The target was a Bet v I/Major latex protein domain-containing protein from Fagales.

Target sequence: MPVFGRLETEVAAKAPAYKFHEVNSKRIHETAKICPKYFQKIDLKEGEWGGEGSVTCWYFVIDGKAVMSREILEKVDNENQSVTYNVIGGVLKETYQSFKFIVQAIPKDEGSLVRWTLIYEKLNVDVPDPNAMLQFGTDVTAEIDAYLTQEELEKKTIA

Starting nanobody (VHH), numbered sequentially along the chain: QVQLVESGGGMVQPGGSLRLSCAASGFTFSSYFMSWVRRAPGKGPEWVSTISGDGSGAYYADSVKGRFTISRDNAKNTLYLQMNSLKPEDTALYYCARSDWSASFVEASLYWGQGTQVTVSS

The predicted pose of the binder on its target:
């Protein structure tokens, strides 16, 4: 019966929330440099980097498979440090009628909490919940955290 | 022009080891994820392993996990596959592949070498 679903996870991180939000909004074009384990490249197809309504194509590996996703940056909420991506093409559209990612960086006393929310409608009841995509979000967050932490250390040693 | 040339195949007994190499030219090797794919007699292509451009991520099919190791040397433009504990089921023509995602959402790899034969038999 229900083909609509929602999955959510939170990932504890060492880097401050505003740095994660920068990666997810202003630094999207750096994603393959920041997270080279999972991403080969990101292409800007319409609009501008970090602009609401922009269209990007993401080339990444999940479960060992090289896949592509075409996404609209639907919302950038700088006040809550949240971005919403709407999937409009690629591997996920083969099994989901609709699919959105919401990524929110939440400040903590030390570091941050990165919340991933997947909102989706399955093409049919036999489609599994997208747990692999949720785990991918967790793994990507850890890679970004390591990069941001190392980047901050390098800045302090130069100074 | 993209060229991929596999080598290192041969005949080996079950339990043996082989190391495959793939020499790459005609593109910026370090910018691309690279894969090994195999084709057993009478079967379609089977994905074996993938490695990220800088080598930081390595991924394996369940059938080879713990036995095969993918690696790359970006200074030499060379991809490797170390195959240990070989089984008769590993008998196949092994191809080096470069992912070119710009062409399609369906298949990740559009460039293949000529292949190198691995035969595991007593």
């Amino acid at each position: 019966m229900p083909v609509f679903g929602r999955l959510e996870t939170e990932v504890a991180a060492k880097a401050p929330a505003y740095k994660f939000h920068e990666v997810n909004s202003k630094r999207i074009h750096e994603t393959a440099k920041i997270c080279p384990k999972y991403f080969q490249k990101i292409d800007l197809k319409e609009g501008e980097w970090g602009g609401e309504g922009s269209v990007t194509c993401w080339y990444f590996v999940i479960d060992g498979k090289a896949v592509m996703s075409r996404e609209i940056l639907e919302k950038v909420d700088n006040e809550n440090q949240s971005v919403t991506y709407n999937v409009i093409g690629g591997v996920l559209k083969e099994t989901y009628q609709s699919f959105k990612f919401i990524v929110q960086a939440i400040p903590k006393d030390e570091g941050s909490l990165v919340r991933w929310t997947l909102i989706y409608e399955k093409l049919n009841v036999d489609v599994p919940d997208p747990n692999a995509m949720l785990q991918f979000g967790t793994d990507v967050t850890a890679e970004i955290d390591a990069y941001l932490t190392q980047e901050e250390l390098e800045k302090k040693t130069i100074a | 022009q993209v060229q991929l040339v596999e080598s290192g195949g041969g005949m080996v007994q079950p339990g043996g080891s082989l190391r495959l190499s793939c020499a790459a030219s005609g593109f910026t090797f370090s910018s691309y994820f690279m894969s090994w794919v195999r084709r057993a007699p009478g079967k379609g292509p089977e994905w074996v392993s993938t490695i990220s451009g800088d080598g930081s991520g390595a991924y394996y099919a369940d059938s080879v996990k713990g036995r095969f190791t993918i690696s790359r040397d970006n200074a030499k433009n060379t991809l490797y596959l170390q195959m240990n504990s070989l089984k008769p089921e590993d008998t196949a023509l092994y191809y080096c592949a470069r992912s070119d995602w710009s062409a399609s959402f369906v298949e990740a790899s559009l460039y293949w070498g000529q292949g190198t034969q691995v035969t595991v038999s007593s």

All structures and binding effects described here were predicted by computation, and none was measured.

In the first design, W101F+A103E+V106S, the predicted interaction with the target was strengthened. All three swaps lay in the binder's CDR3. The smaller ring of F101 kept the tryptophan's contacts with target Q40, Y59, F60, V61 and A66 and also reached V67. Where A103 had made no lasting contact, E103 lay against target M68 and formed a salt bridge with R70. Neither V106 nor S106 engaged the target steadily. The new charge pair plausibly helped, although no swap was tested alone. This design became the parent sequence, the base for further swaps.

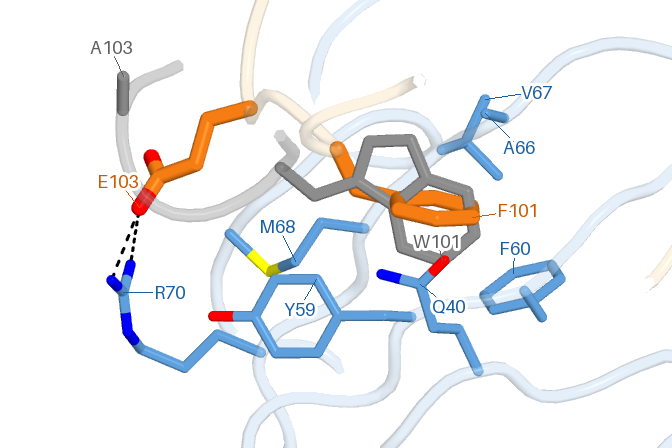
W101F and A103E beside target Q40, Y59, F60, A66, M68 and R70, with old side chains gray, new ones orange and target residues blue. Throughout, dashed lines are the polar contacts of just the one model drawn; the description keeps to bonds found in a majority of the models.

The F101D variant was predicted to associate with the target about as readily as the parent sequence. Its pose differed, however: the ring's packing against the target's strands was gone, and D101 instead made a backbone hydrogen bond to target K45. The tie therefore did not show that aspartate could fill the ring's site, and F101 was retained.

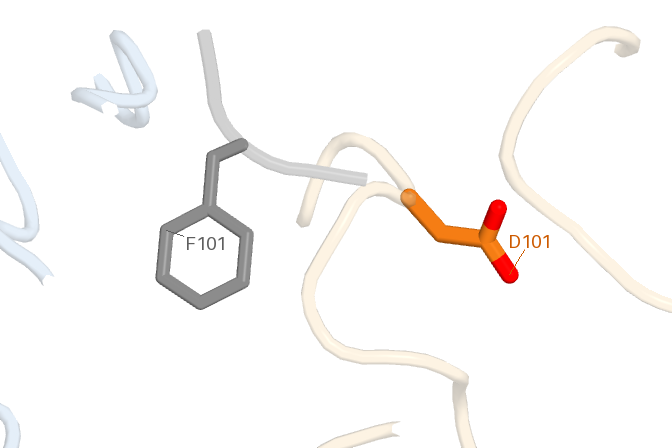
F101D, with the earlier binder superimposed on the variant's pose.

Carrying F33I, the nanobody was expected to bind far more weakly than the parent sequence. In CDR1, F33 had rested against target Y38, F39, Q40 and V61 and made a backbone hydrogen bond to Q40. The variant could not be placed reliably, suggesting that a branched hydrophobic side chain was no substitute for a flat ring on this partly aromatic patch.

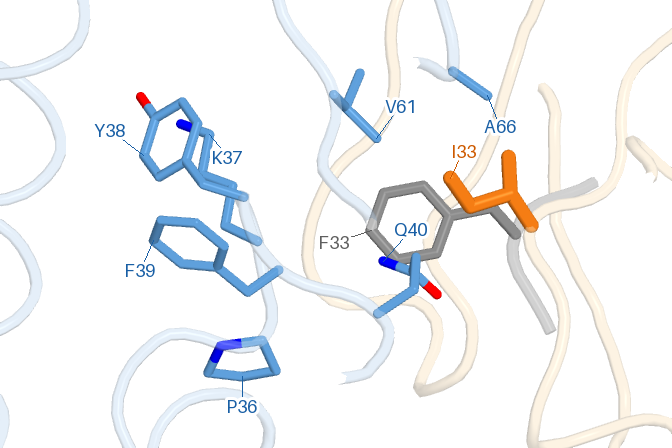
F33I beside target Y38, F39, Q40 and V61.

With F101V+S102F in CDR3, the modelled interaction was greatly weakened, and no dependable complex emerged. Valine offered much less surface than F101 for covering the target's strands, while a bulky ring replaced a serine that had only grazed target V67 and M68. Lost packing, crowding or both could have been responsible.

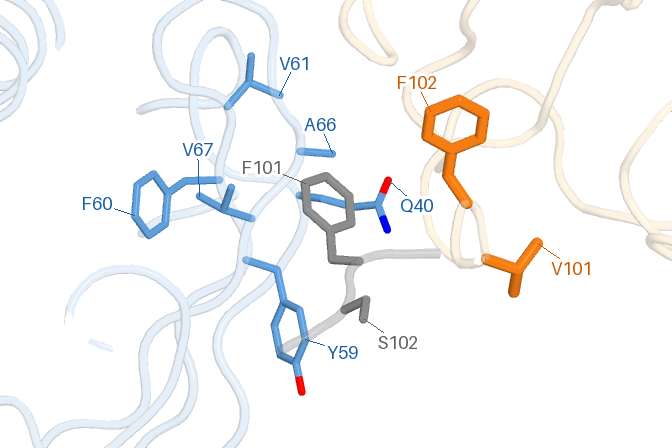
F101V+S102F superimposed on the parent pose, near target Q40, Y59, F60, V61, A66 and V67.

The D54I+Y59W+E103W design was computed to associate far less readily than the parent sequence. In the binder's CDR2, D54 had contacted target P36, and binder Y59 had hydrogen-bonded to the backbone of target K37 while touching V61 and G64. In CDR3, E103 had paired with target R70. The swaps removed two charges and a hydroxyl while adding bulk, but the pose was uncertain and no single swap could be blamed.

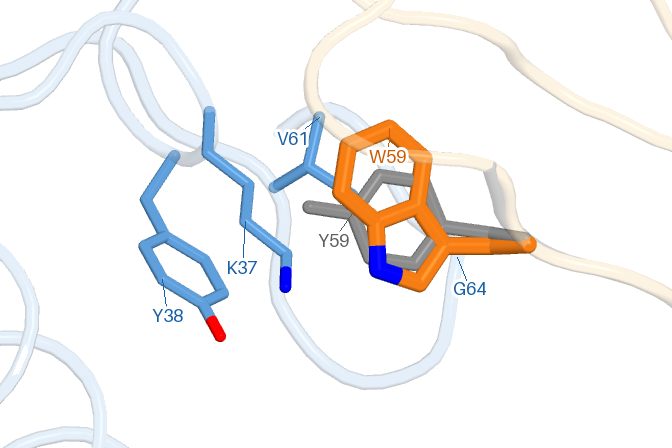
The binder's Y59W swap superimposed on the parent pose, near target K37, Y38, V61 and G64.

With S52I, the nanobody was predicted to be a much weaker binder than the parent sequence. This CDR2 serine had sat against K37 in a target loop. The variant had no well-defined binding mode, possibly because the site left too little room for isoleucine.

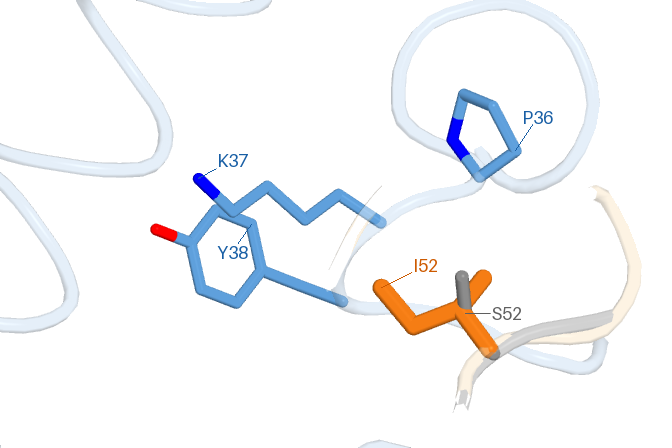
S52I superimposed on the parent pose, near target P36, K37 and Y38.

In the S99P variant, the computed interaction was strengthened. S99 in CDR3 had only brushed target Q40 and A66, whereas proline packed against A66. A nonpolar side chain may have suited the alanine's methyl group better than a hydroxyl did. P99 was carried into the parent sequence.

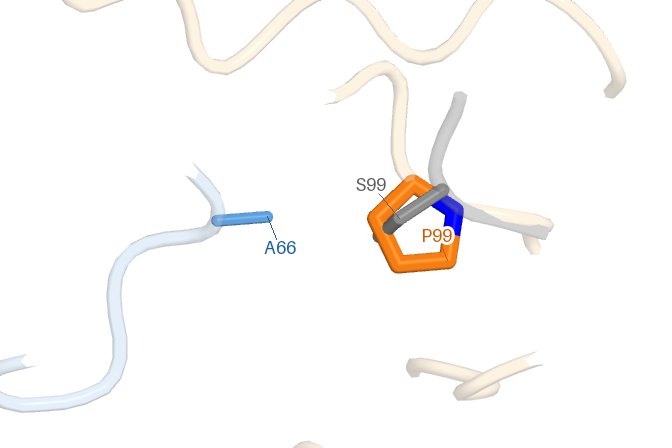
S99P beside target A66.

The E103D+F105E design was predicted to associate more readily than the parent sequence and replaced it. Beforehand, E103 had touched target M68 and G90, paired with R70 and shared a backbone hydrogen bond with V91, against which binder F105 also lay. The shorter D103 formed its salt bridge with target K45 instead and made a backbone hydrogen bond to R70, while E105 scarcely reached target M68. Binder S106 gained hydrogen bonds to the backbones of target M68 and G90, and F101 lost contact with target F60 and V61. The benefit seemed to come from a rearrangement of CDR3 contacts and could not be assigned to either swap.

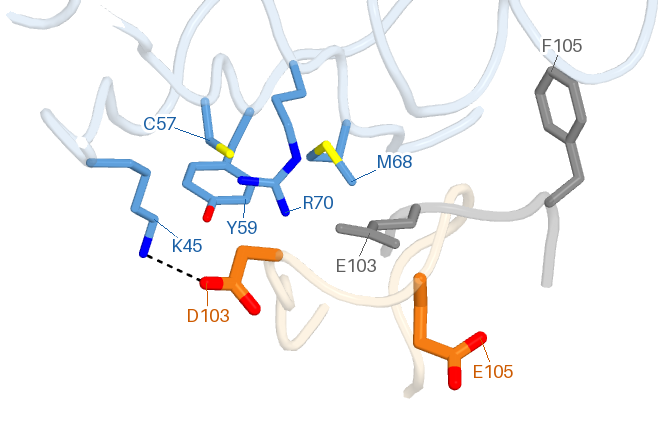
E103D+F105E near target K45, Y59, M68 and R70, with the earlier binder superimposed on the variant's pose.

Carrying P99V, the nanobody was expected to bind more strongly than the parent sequence. Valine made only glancing contact with target Q40 and A66, so its own contacts did not explain the gain. Elsewhere, binder S56 gained packing against target K37 as F33 lost it, and F101 regained target F60. Releasing proline's backbone constraint while keeping a nonpolar side chain may have let the loops settle. This design became the parent sequence.

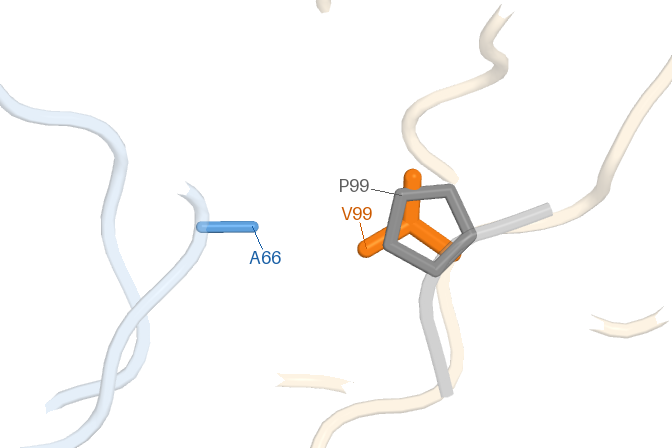
P99V beside target A66.

In the S52Q variant, the predicted interaction was greatly weakened. Serine had again lain against target K37, and glutamine gave no reliable pose. Since polar glutamine and nonpolar isoleucine fared alike, size seemed a likelier obstacle than polarity.

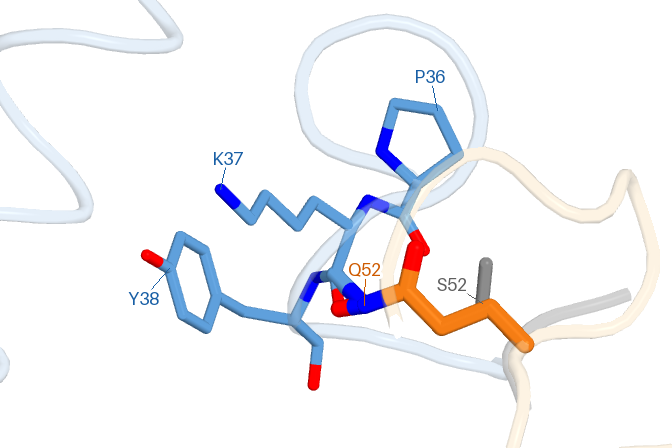
S52Q beside target P36, K37 and Y38.

The D103I variant was modelled as associating far less readily than the parent sequence. Isoleucine only skimmed target K45, Y59 and M68, keeping neither the salt bridge to K45 nor the backbone hydrogen bond to R70. Binder S56 also lost its packing against target K37, as did F101 against target F60. A new salt bridge from binder E107 to target K65 apparently did not compensate.

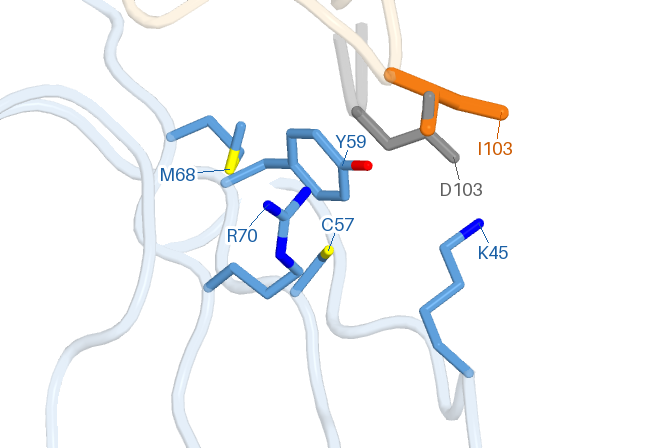
D103I beside target K45, C57, Y59, M68 and R70.

With D103S+A108V, the nanobody was predicted to be a far weaker binder than the parent sequence. S103 had no stable partner. In CDR3, A108 had shared a backbone hydrogen bond with target A66, whereas V108 touched A66 and V67 without that bond. Binder E105 gained packing against target M68, but S106 lost its bonds to target M68 and G90, and F101 lost target F60. Either the missing charge or the extra bulk could have disturbed the pairing of CDR3 with the target strand.

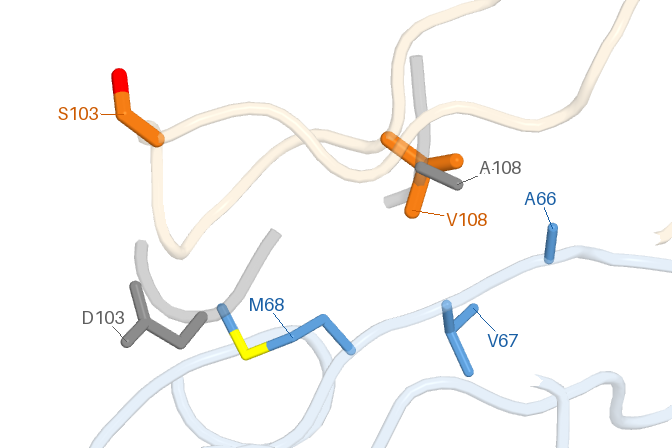
D103S+A108V near target A66, V67 and M68, with the earlier binder superimposed on the variant's pose.

In the F33W+A108I+S109P design, the computed interaction was greatly weakened, and the binder's placement was uncertain. Larger side chains replaced F33, beside target Y38 and F39, and A108, beside target A66. S109 had made no steady contact, but proline there could have distorted the neighbouring backbone. The three effects could not be separated.

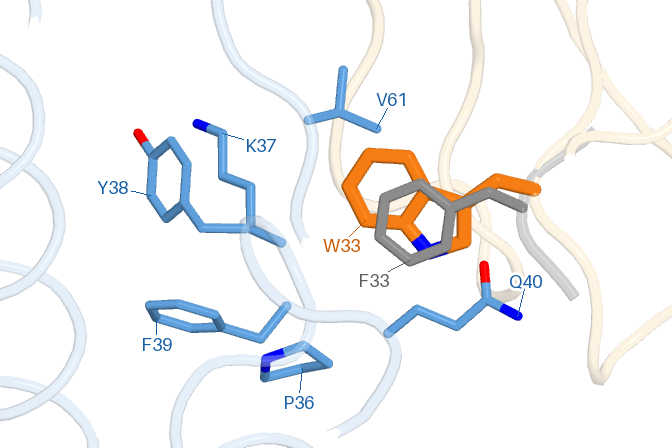
F33W beside target Y38, F39, Q40 and V61.

The D103M variant was predicted to associate less readily than the parent sequence. Methionine kept the packing against target K45 and the backbone hydrogen bond to R70 but could not form the salt bridge. Binder S56 lost its packing against target K37, and S106 its bond to target G90. The penalty was smaller than with isoleucine, perhaps because a flexible, unbranched chain preserved more of aspartate's contacts.

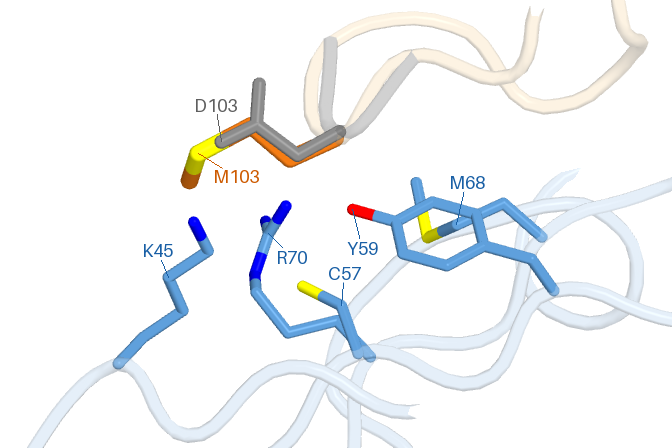
D103M beside target K45, C57, Y59, M68 and R70.

Carrying F101K, the nanobody was expected to bind far more weakly than the parent sequence. F101 had covered target Q40, Y59, F60, A66 and V67, and lysine yielded no trustworthy complex. A charge probably suited this largely nonpolar surface poorly, consistent with aspartate having held level only in a different pose.

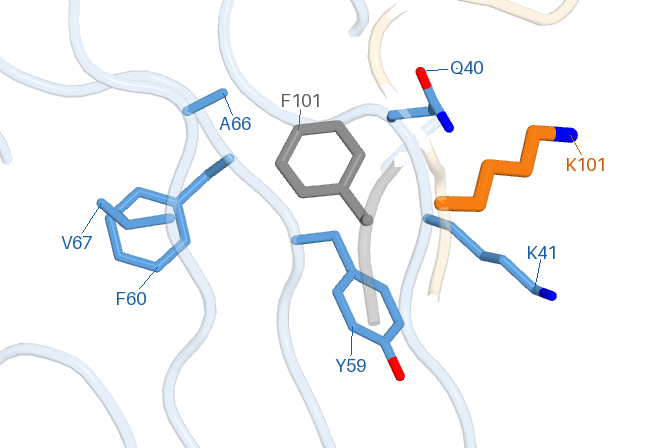
F101K superimposed on the parent pose, near target Q40, K41, Y59, F60, A66 and V67.

In the F33S variant, the modelled interaction was greatly weakened. The binder adopted another pose, with S33 against target A146 and T149 instead of Y38, F39, Q40 and V61. Together with F33I, this suggested that the phenyl ring helped hold the nanobody at its site.

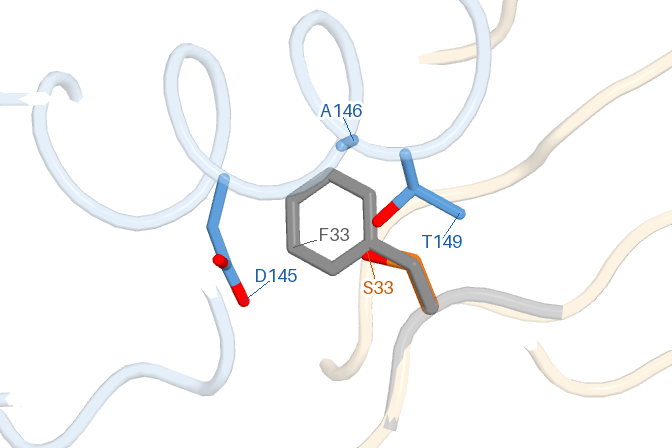
F33S near target D145, A146 and T149, with the earlier binder superimposed on the variant's pose.

The best design overall was the one produced by P99V, which differed from the start by S99V+W101F+A103D+F105E+V106S. It was predicted to bind far better than the starting nanobody, and its interface was modelled with confidence.

Final sequence: QVQLVESGGGMVQPGGSLRLSCAASGFTFSSYFMSWVRRAPGKGPEWVSTISGDGSGAYYADSVKGRFTISRDNAKNTLYLQMNSLKPEDTALYYCARVDFSDSESEASLYWGQGTQVTVSS

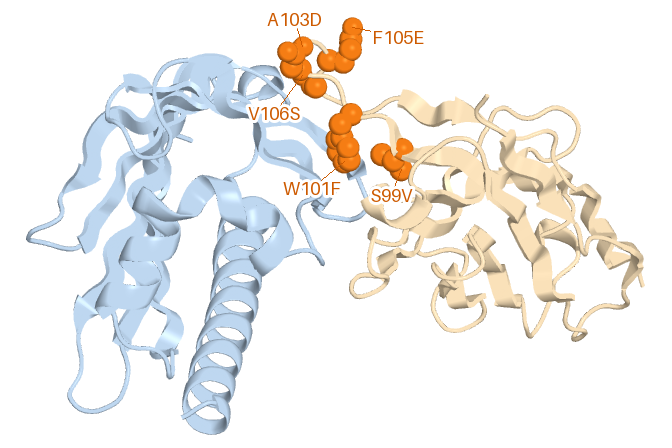
The final complex, with the target pale blue, the binder pale orange and side chains that differ from the start as orange spheres.

Against this target, the predictions favored two phenyl rings on the binder: F33 against target Y38, F39, Q40 and V61, and F101 across the strands bearing target Y59, F60, A66 and V67. They also favored an acidic residue at binder position 103, best represented by aspartate paired with target K45. Small residues accompanied the backbone pairing of CDR3, with A108 bonded to target A66 and S106 to target M68; S106 also hydrogen-bonded to target G90 and E94. At binder position 99, valine was preferred to proline, and proline to serine. In CDR2, the favored design kept a small S52 beside target K37, whose backbone was hydrogen-bonded by binder S56 and Y59. The predictions argued against replacing F33, enlarging S52, putting lysine at 101 or removing the charge at 103. Bulkier residues at 102 and 108 also appeared unfavorable, although they were examined only alongside other swaps.